# Mutational analysis of a minibinder against a DUF6894 domain-containing protein

The target was a DUF6894 domain-containing protein from Pseudomonadota, possibly represented here by a single domain. The binding site spanned strands, loops and a neighbouring helical surface, and included both hydrophobic and charged residues.

Target sequence: MPRYFFHTQIGEDVISDPTGIELRDPDAAWEAARETIRAALRHPQDQARLMTACLVVADADGEVVLEFPFSEAVALPADGTPTRH

Starting binder sequence: MKLSKEEMYEISYNAFIIMAEEIMEKYNLSEEEKKELLEKYLEKIAKLVDSYVKSYEKKKVKSSEDLLLAISINIGILLPALAEEIEERKEKQ

Here is the predicted structure of the unmutated complex.
Amino acid sequence: MPRYFFHTQIGEDVISDPTGIELRDPDAAWEAARETIRAALRHPQDQARLMTACLVVADADGEVVLEFPFSEAVALPADGTPTRH
Amino acid sequence: MKLSKEEMYEISYNAFIIMAEEIMEKYNLSEEEKKELLEKYLEKIAKLVDSYVKSYEKKKVKSSEDLLLAISINIGILLPALAEEIEERKEKQ
Repeated sequence: MPRYFFHTQIGEDVISDPTGIELRDPDAAWEAARETIRAALRHPQDQARLMTACLVVADADGEVVLEFPFSEAVALPADGTPTRH
Repeated sequence: MKLSKEEMYEISYNAFIIMAEEIMEKYNLSEEEKKELLEKYLEKIAKLVDSYVKSYEKKKVKSSEDLLLAISINIGILLPALAEEIEERKEKQ
């Protein structure tokens, strides 16, 4: 299974994921990022700080596969879900 | 604003255990399976906390609040991964 690294940028602080986690595919990585961002935004005390934050997902080769600004999660509640397949 | 290493572990472990138990309760897991999964994922959390504490001590991260947020965000990644592993195991039963 591919390994994905979930780095967090908050303002000038860059907090790197040291180990990553194995997930089936990039869609699984996207779902995990979406869920954790929404959970973090449920805490009103964190929202102002998180509006400048971004979750950057990289693969084992260091290639960025997803950049997810927390501000975009506020704008994409249900519409971020893949439609019919 | 300094966080002890022990405080970082305690906060991270307790937060993960509570949410992981809620997830596992939705599945009919044996006590042995629950223990195995918790031990596996708590080890991942320990490695995460160790790395973040080192980064803070080396002043690579300036804000302990940003560090706690990053830990919380990564715990949230591990929870869907736990659910995925449980579902994968049930498909093989």

The 93-residue binder met the target through its second helix (near target Ile15 to Ile21), a loop (at target Asp13) and its third helix (from target Arg49 across to Arg24). All structures and effects on binding came from computational prediction, and none was measured. Each variant was built on, and compared with, the best design up to that point, termed the baseline. All mutations were in the binder.

## 1. Y52L

Binder Tyr52, in helix 2, rested against target Ile15. Incorporating Y52L was predicted to reduce affinity sharply. No reliable pose emerged, suggesting that leucine, although hydrophobic, could not replace the broad aromatic ring.

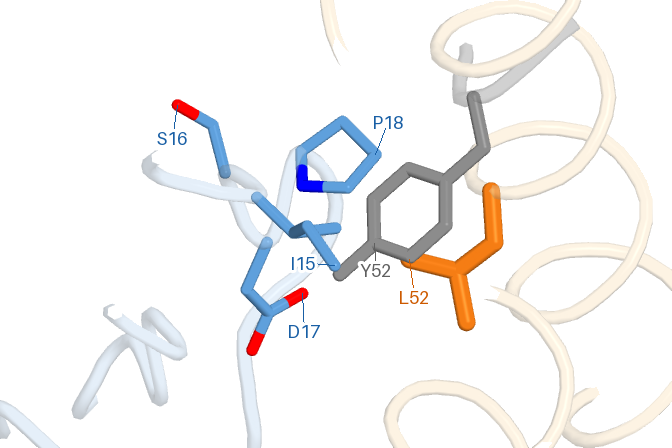
Y52L beside target Ile15 to Pro18, with the old side chain gray, the new one orange and target residues blue. Here and below, any dashes link polar atoms that lie close in one sampled model; the text follows the consensus of the predictions, so the two can differ.

## 2. K47E+D66N+G76L+A81G

Binder Lys47 touched target Thr19. In helix 3, Asp66 formed a salt bridge with target Arg49 but lay close to the like-charged Asp13, Gly76 grazed Thr36, and Ala81 contacted Ile21. With these mutations, the modelled complex seemed far more tightly bound, and this variant became the baseline.

Asn66 hydrogen-bonded to target Asp13, Arg49 and the Ile10 backbone, while Leu76 covered Thr36, Ala39 and Ala40. Glu47 stayed on Thr19, Gly81 made only faint contact, and binder Tyr52 gained a hydrogen bond to the target Ser16 backbone. Relief of charge repulsion and added hydrophobic packing plausibly helped, although no mutation was tested alone.

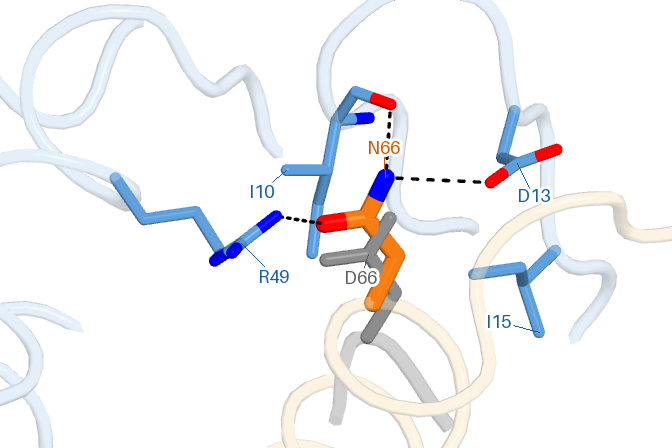
D66N with target Ile10, Asp13, Ile15 and Arg49.

## 3. L48F+S51I+L69K+A70H

Binder Leu48 and Ser51 lay against target Pro18, Leu69 sat among Ile10, Asp46, Arg49 and Leu50, and Ala70 met Thr8 and Ile15. When these mutations were introduced, predicted binding weakened greatly. The complex could not be placed with confidence. Crowding by larger side chains, or a lysine charge in a partly hydrophobic pocket beside Arg49, may have been responsible.

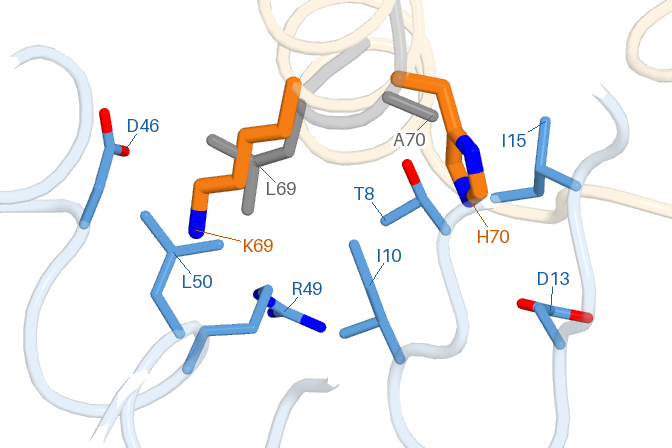
L69K and A70H overlaid on the baseline pose, near target Ile10, Ile15, Asp46, Arg49 and Leu50.

## 4. S63A+E65G+L67P+E88Y

Binder Ser63 made a backbone hydrogen bond with target Asp13, Glu65 contacted Arg49, Leu67 brushed Ile15, and Glu88 touched Met1. The combination was notable for a large drop in predicted binding. Tyr88 still reached Met1, but the other new residues held no stable contact. Glycine and proline both disfavor helices and may have unsettled the start of helix 3.

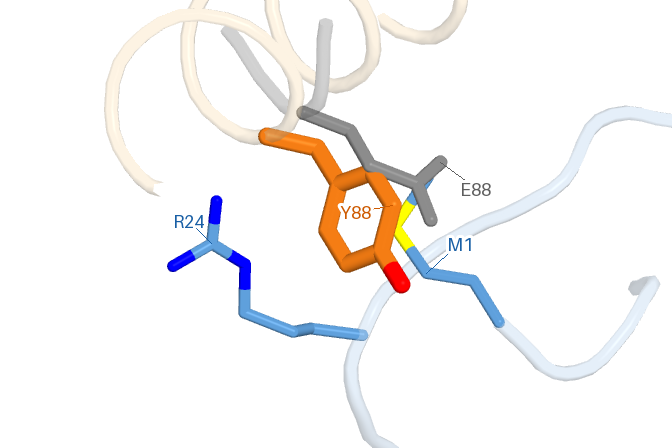
E88Y with target Met1 and Arg24.

## 5. N66L+P80E+E84L+E88Q

Binder Asn66 linked target Ile10, Asp13 and Arg49 by hydrogen bonds. Pro80 contacted Ala32, Glu84 paired with Arg24, and Glu88 touched Met1. Incorporating these mutations was expected to lower affinity.

Leu66 lay against target Asp46, Arg49 and Leu50 without hydrogen bonding, and binder Lys62 lost its backbone bond to Asp13. Leu84 gave up the salt bridge, while Glu80 and Gln88 kept the earlier contacts. The loss of polar pairing was a plausible cause.

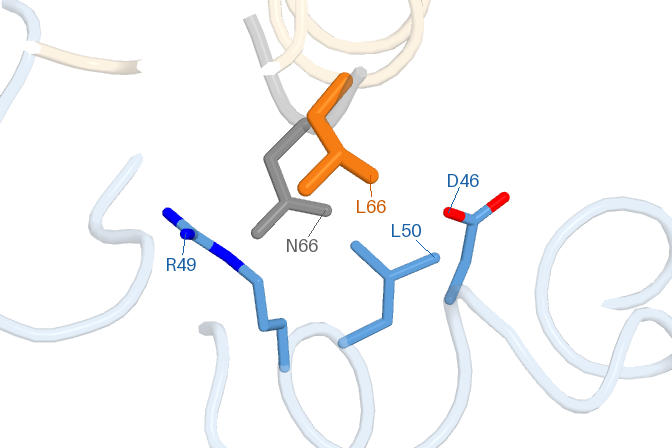
N66L near target Asp46, Arg49 and Leu50, with the baseline binder overlaid on the new pose.

## 6. Y52F+K60R+L67Q+N74A

Binder Tyr52 contacted target Ile15 and Pro18 and bonded to the Ser16 backbone. Lys60 and Leu67 lightly touched Asp13 and Ile15, respectively, and Asn74 met Asp17. With these mutations, the modelled complex seemed much more loosely bound. No dependable pose was obtained, so the contacts could not show which change mattered.

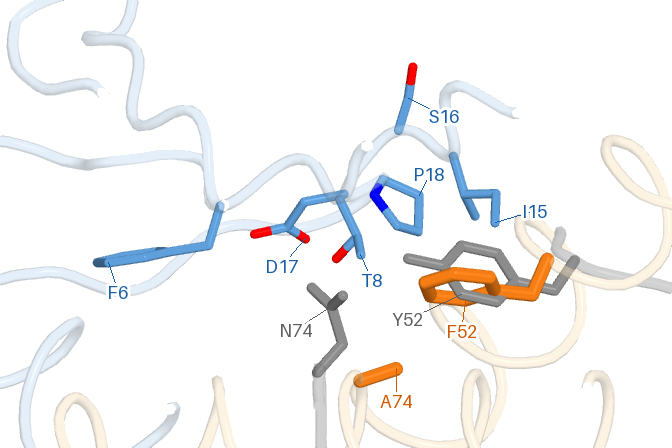
Y52F and N74A overlaid on the baseline pose, near target Phe6, Thr8 and Ile15 to Pro18.

## 7. K44Q

Binder Lys44, in helix 2, lay near the like-charged target Arg3. When K44Q was introduced, predicted binding stayed about the same, and the baseline was kept. Gln44 removed the repulsion and hydrogen-bonded to Thr19 and the Gly20 backbone, so these interactions appeared to carry little net weight.

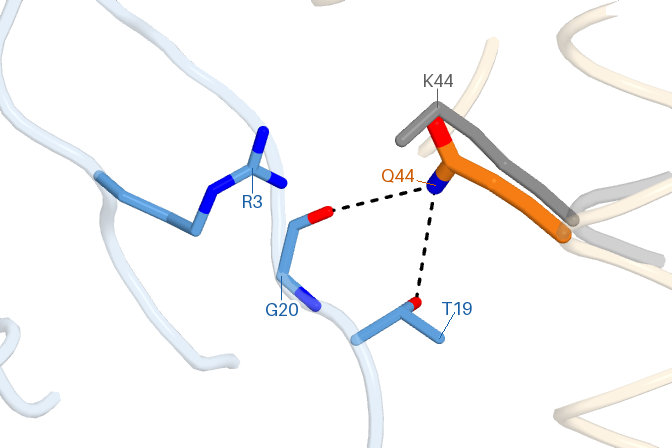
K44Q with target Arg3, Thr19 and Gly20.

## 8. E47D+P80T+E84N+E87D

Binder Glu47 contacted target Thr19, Pro80 met Ala32, Glu84 formed a salt bridge with Arg24, and Glu87 grazed that arginine. This set was of interest because it hardly moved predicted binding, and it was not carried forward.

Asn84 bonded to the target Glu22 backbone and Thr80 contacted Ile21, while Asp47 and Asp87 made little or no contact. Binder Leu76 also slipped off target Ala39 and Ala40. Gains may have offset losses, and the Glu84 salt bridge appeared replaceable.

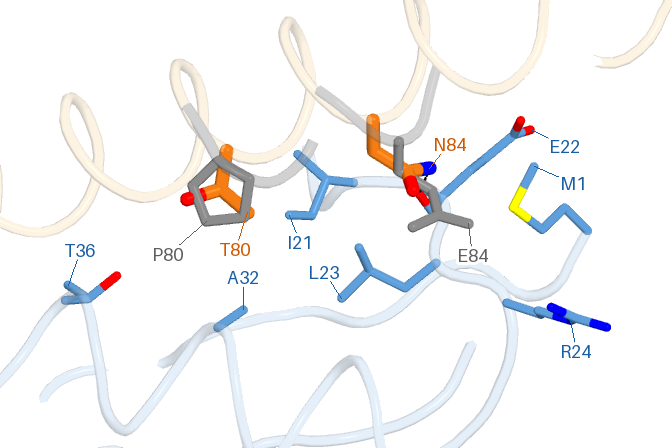
E84N and P80T with target Met1, Ile21 to Arg24, Ala32 and Thr36.

## 9. Y52F+V61I+N74Q+L78N

Binder Tyr52 spanned target Ile15 to Pro18, Val61 in the loop contacted Asp13 and Ile15, Asn74 met Asp17, and Leu78 skimmed Ile21. Incorporating these mutations was predicted to boost affinity, and the variant became the baseline.

Gln74 added a hydrogen bond to the target Phe6 backbone, perhaps through its longer reach. Phe52 lost the Ser16 bond but kept Ile15 and Pro18, while Ile61 and Asn78 retained their predecessors' contacts. The tyrosine hydroxyl thus seemed dispensable, and Y52F alone was unlikely to explain variant 6.

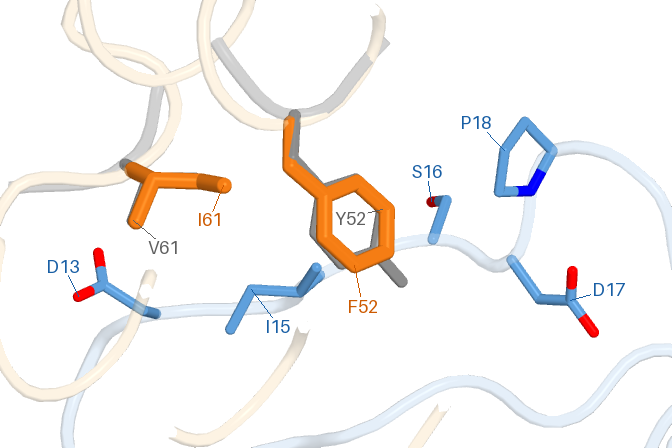
Y52F and V61I with target Asp13 and Ile15 to Pro18.

## 10. K62F+Q74E+E87R+E88P

Binder Lys62 bonded through its backbone to target Asp13, Gln74 engaged Phe6 and Asp17, Glu87 now paired with Arg24, and Glu88 touched Met1. With these mutations, the modelled complex seemed far less tightly bound.

Phe62 preserved the backbone bond, but Glu74 lost the Phe6 bond and placed a negative charge beside Asp17. Arg87 and Pro88 had no lasting contact. Repulsion at position 74 probably contributed, possibly alongside helix disruption by proline.

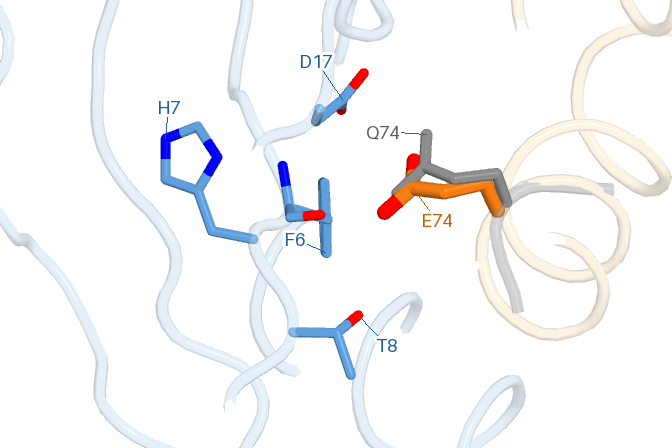
Q74E with target Phe6, His7, Thr8 and Asp17.

## 11. F52K

Binder Phe52 lay across target Ile15 and Pro18. When F52K was introduced, predicted binding became much weaker. Lys52 kept Ile15 and bonded to the Ser16 backbone, but both it and binder Ser51 lost Pro18. Together with Y52L, this suggested that the site needed an aromatic ring, for which a hydrogen bond was no substitute.

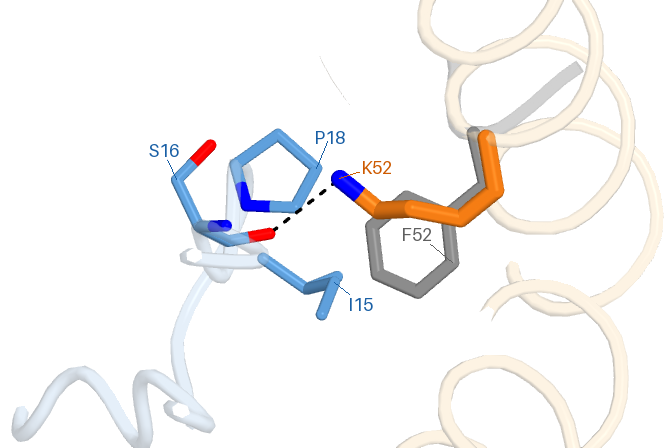
F52K with target Ile15, Ser16 and Pro18.

## 12. A70M

Binder Ala70, in helix 3, touched target Ile15. A70M was informative in that it left predicted binding essentially unchanged, and alanine was retained. Met70 reached Thr8, Ile10, Asp13, Val14 and Ile15. There was evidently room for a flexible side chain, but the extra contact brought no clear benefit.

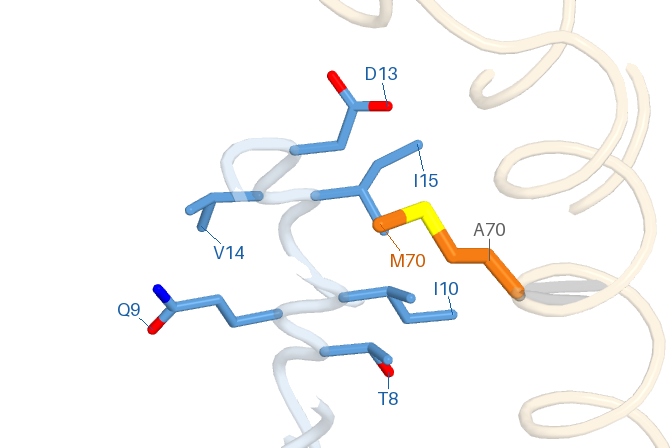
A70M with target Thr8 to Ile10 and Asp13 to Ile15.

## 13. I73S

Binder Ile73, midway along helix 3, packed against target Phe70. Incorporating I73S was expected to cut affinity severely. Ser73 lost Phe70 and only brushed Thr8 and Thr36, and binder Ser63 lost its backbone bond to Asp13. The small polar residue probably left a hydrophobic space unfilled at the center of the interface.

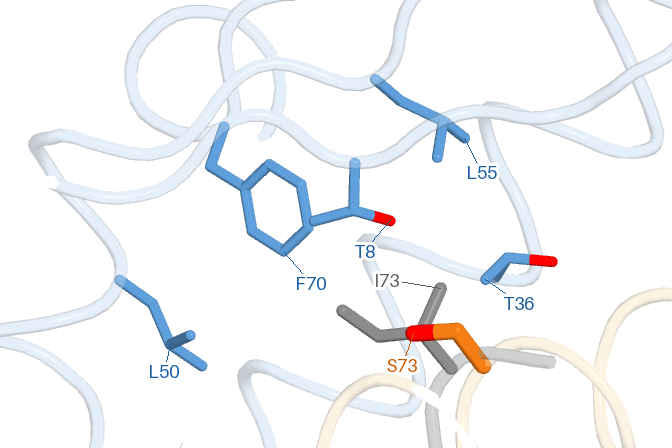
I73S with target Thr8, Thr36, Leu50, Leu55 and Phe70.

## 14. P80Q

Binder Pro80, within helix 3, contacted target Ala32. With P80Q, the modelled complex seemed more tightly bound, and this variant became the baseline. Gln80 kept the same contact, and the distant binder Lys44 gained a hydrogen bond to target Thr19. The local contacts did not explain the gain, although removing proline may have made the helix more regular.

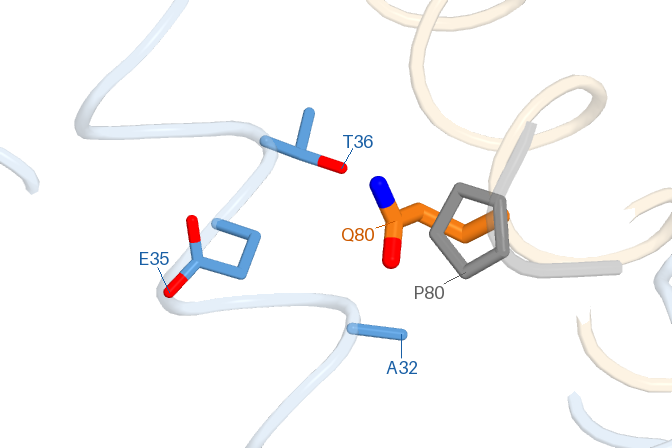
P80Q with target Ala32, Glu35 and Thr36.

## 15. S63N+N66Q+L76Y+E84R

Binder Ser63 and Asn66 both hydrogen-bonded to target Asp13, Leu76 covered Thr36, Ala39 and Ala40, and Glu84 paired with Arg24. When these mutations were introduced, predicted binding fell steeply.

Tyr76 kept its packing and added a hydrogen bond to target His43. However, Asn63 disengaged, Gln66 only grazed Ile10 and Asp13, and Arg84 retained just Leu23. Binder Lys62 traded its backbone bond to Asp13 for a salt bridge. Disruption of the hydrogen bonds around Asp13 may have outweighed the new contacts.

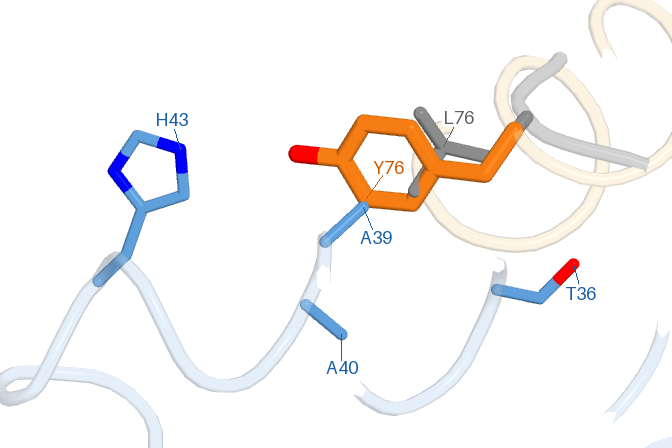
L76Y with target Thr36, Ala39, Ala40 and His43.

## 16. L48H+I61M+N66R+E88V

Binder Leu48 contacted target Pro18, Ile61 met Asp13 and Ile15, Asn66 bridged Ile10, Asp13 and Arg49, and Glu88 touched Met1. This combination stood out for greatly impairing predicted binding.

Arg66 paired with target Asp46 but sat near the like-charged Arg49 and left Ile10 and Asp13. Met61 lost Ile15, while His48 and Val88 kept the earlier contacts. As in variants 5 and 15, replacing Asn66 coincided with loss of the backbone bond from binder Lys62, suggesting that the asparagine helped position the loop.

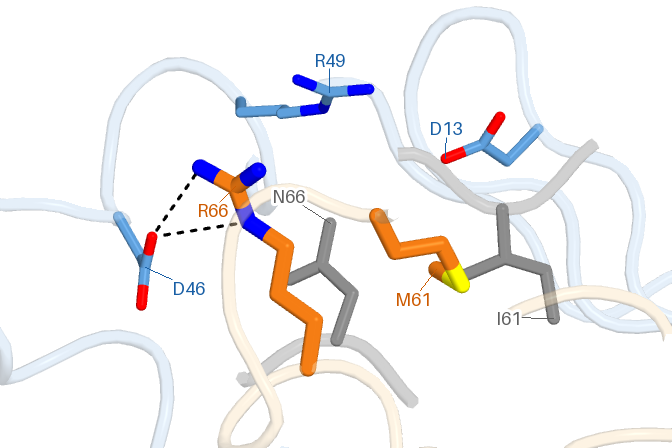
N66R and I61M near target Asp13, Asp46 and Arg49, with the baseline binder overlaid on the new pose.

## 17. Q80R

Binder Gln80 rested against target Ala32. Incorporating Q80R was predicted to leave affinity much as it was, and glutamine was kept. Arg80 additionally touched Glu31 without forming a salt bridge. Its similar performance fitted the idea that helix compatibility mattered more here than a specific contact.

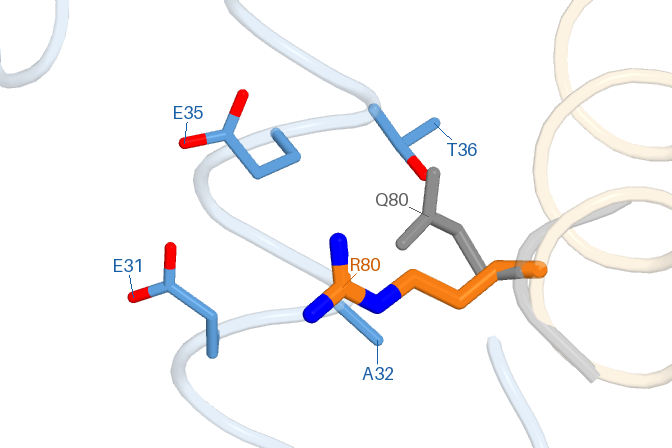
Q80R with target Glu31, Ala32, Glu35 and Thr36.

## 18. E65Q

Binder Glu65, near the start of helix 3, lay against target Arg49. With E65Q, the modelled complex seemed just as tightly bound, and the baseline stood. Gln65 made the same contact, implying that the negative charge contributed little.

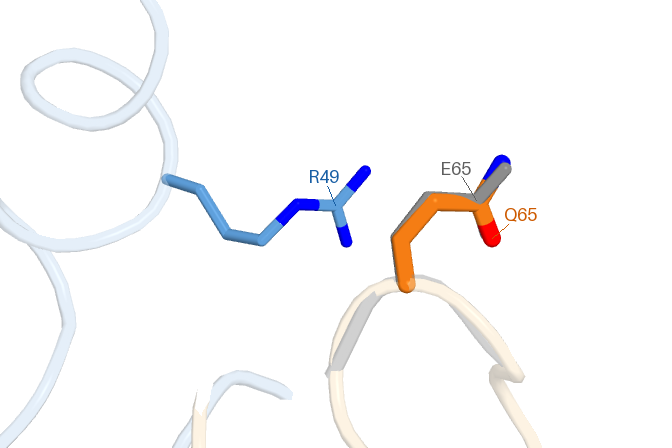
E65Q with target Arg49.

## The best design and what the target favors

Variant 14 was the best design, with a confidently modelled interface and far stronger predicted binding than the starting binder. It carried K47E+Y52F+V61I+D66N+N74Q+G76L+L78N+P80Q+A81G.

Final binder sequence: MKLSKEEMYEISYNAFIIMAEEIMEKYNLSEEEKKELLEKYLEKIAELVDSFVKSYEKKKIKSSENLLLAISIQILINLQGLAEEIEERKEKQ

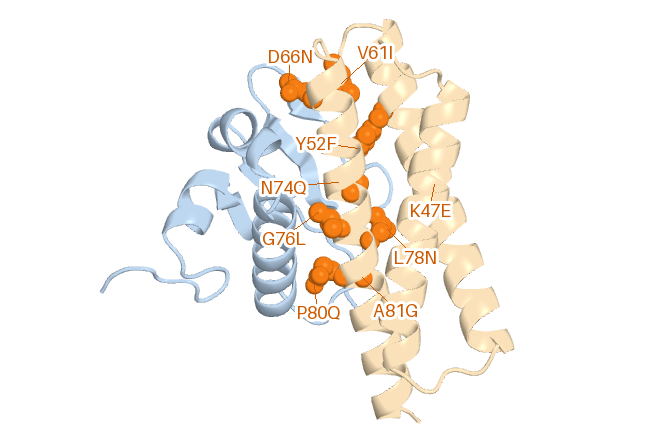
The final complex, with the target pale blue, the binder pale orange and side chains that differ from the start as orange spheres.

The predictions favored a hydrophobic center flanked by neutral hydrogen-bonding groups. Single mutations gave the clearest evidence, supporting an aromatic ring at binder position 52 against target Ile15 and Pro18, a bulky hydrophobic residue such as Ile73 against target Phe70, and glutamine or arginine over proline at position 80.

Combined mutations gave less direct support for binder Asn66 between target Asp13 and Arg49, Gln74 at the target Phe6 backbone, and Leu76 over target Thr36, Ala39 and Ala40. Binder Leu69 and Ile77 completed the hydrophobic face, and the backbone at positions 62 and 63 held target Asp13. Positions 44, 65 and 70 tolerated the single substitutions tried, without gain.

The predictions argued against losing the ring at position 52 or the hydrophobic bulk at position 73. More tentatively, they disfavored charged or larger residues at position 66, an acid at position 74 beside target Asp17, and helix-breaking residues near the start of helix 3.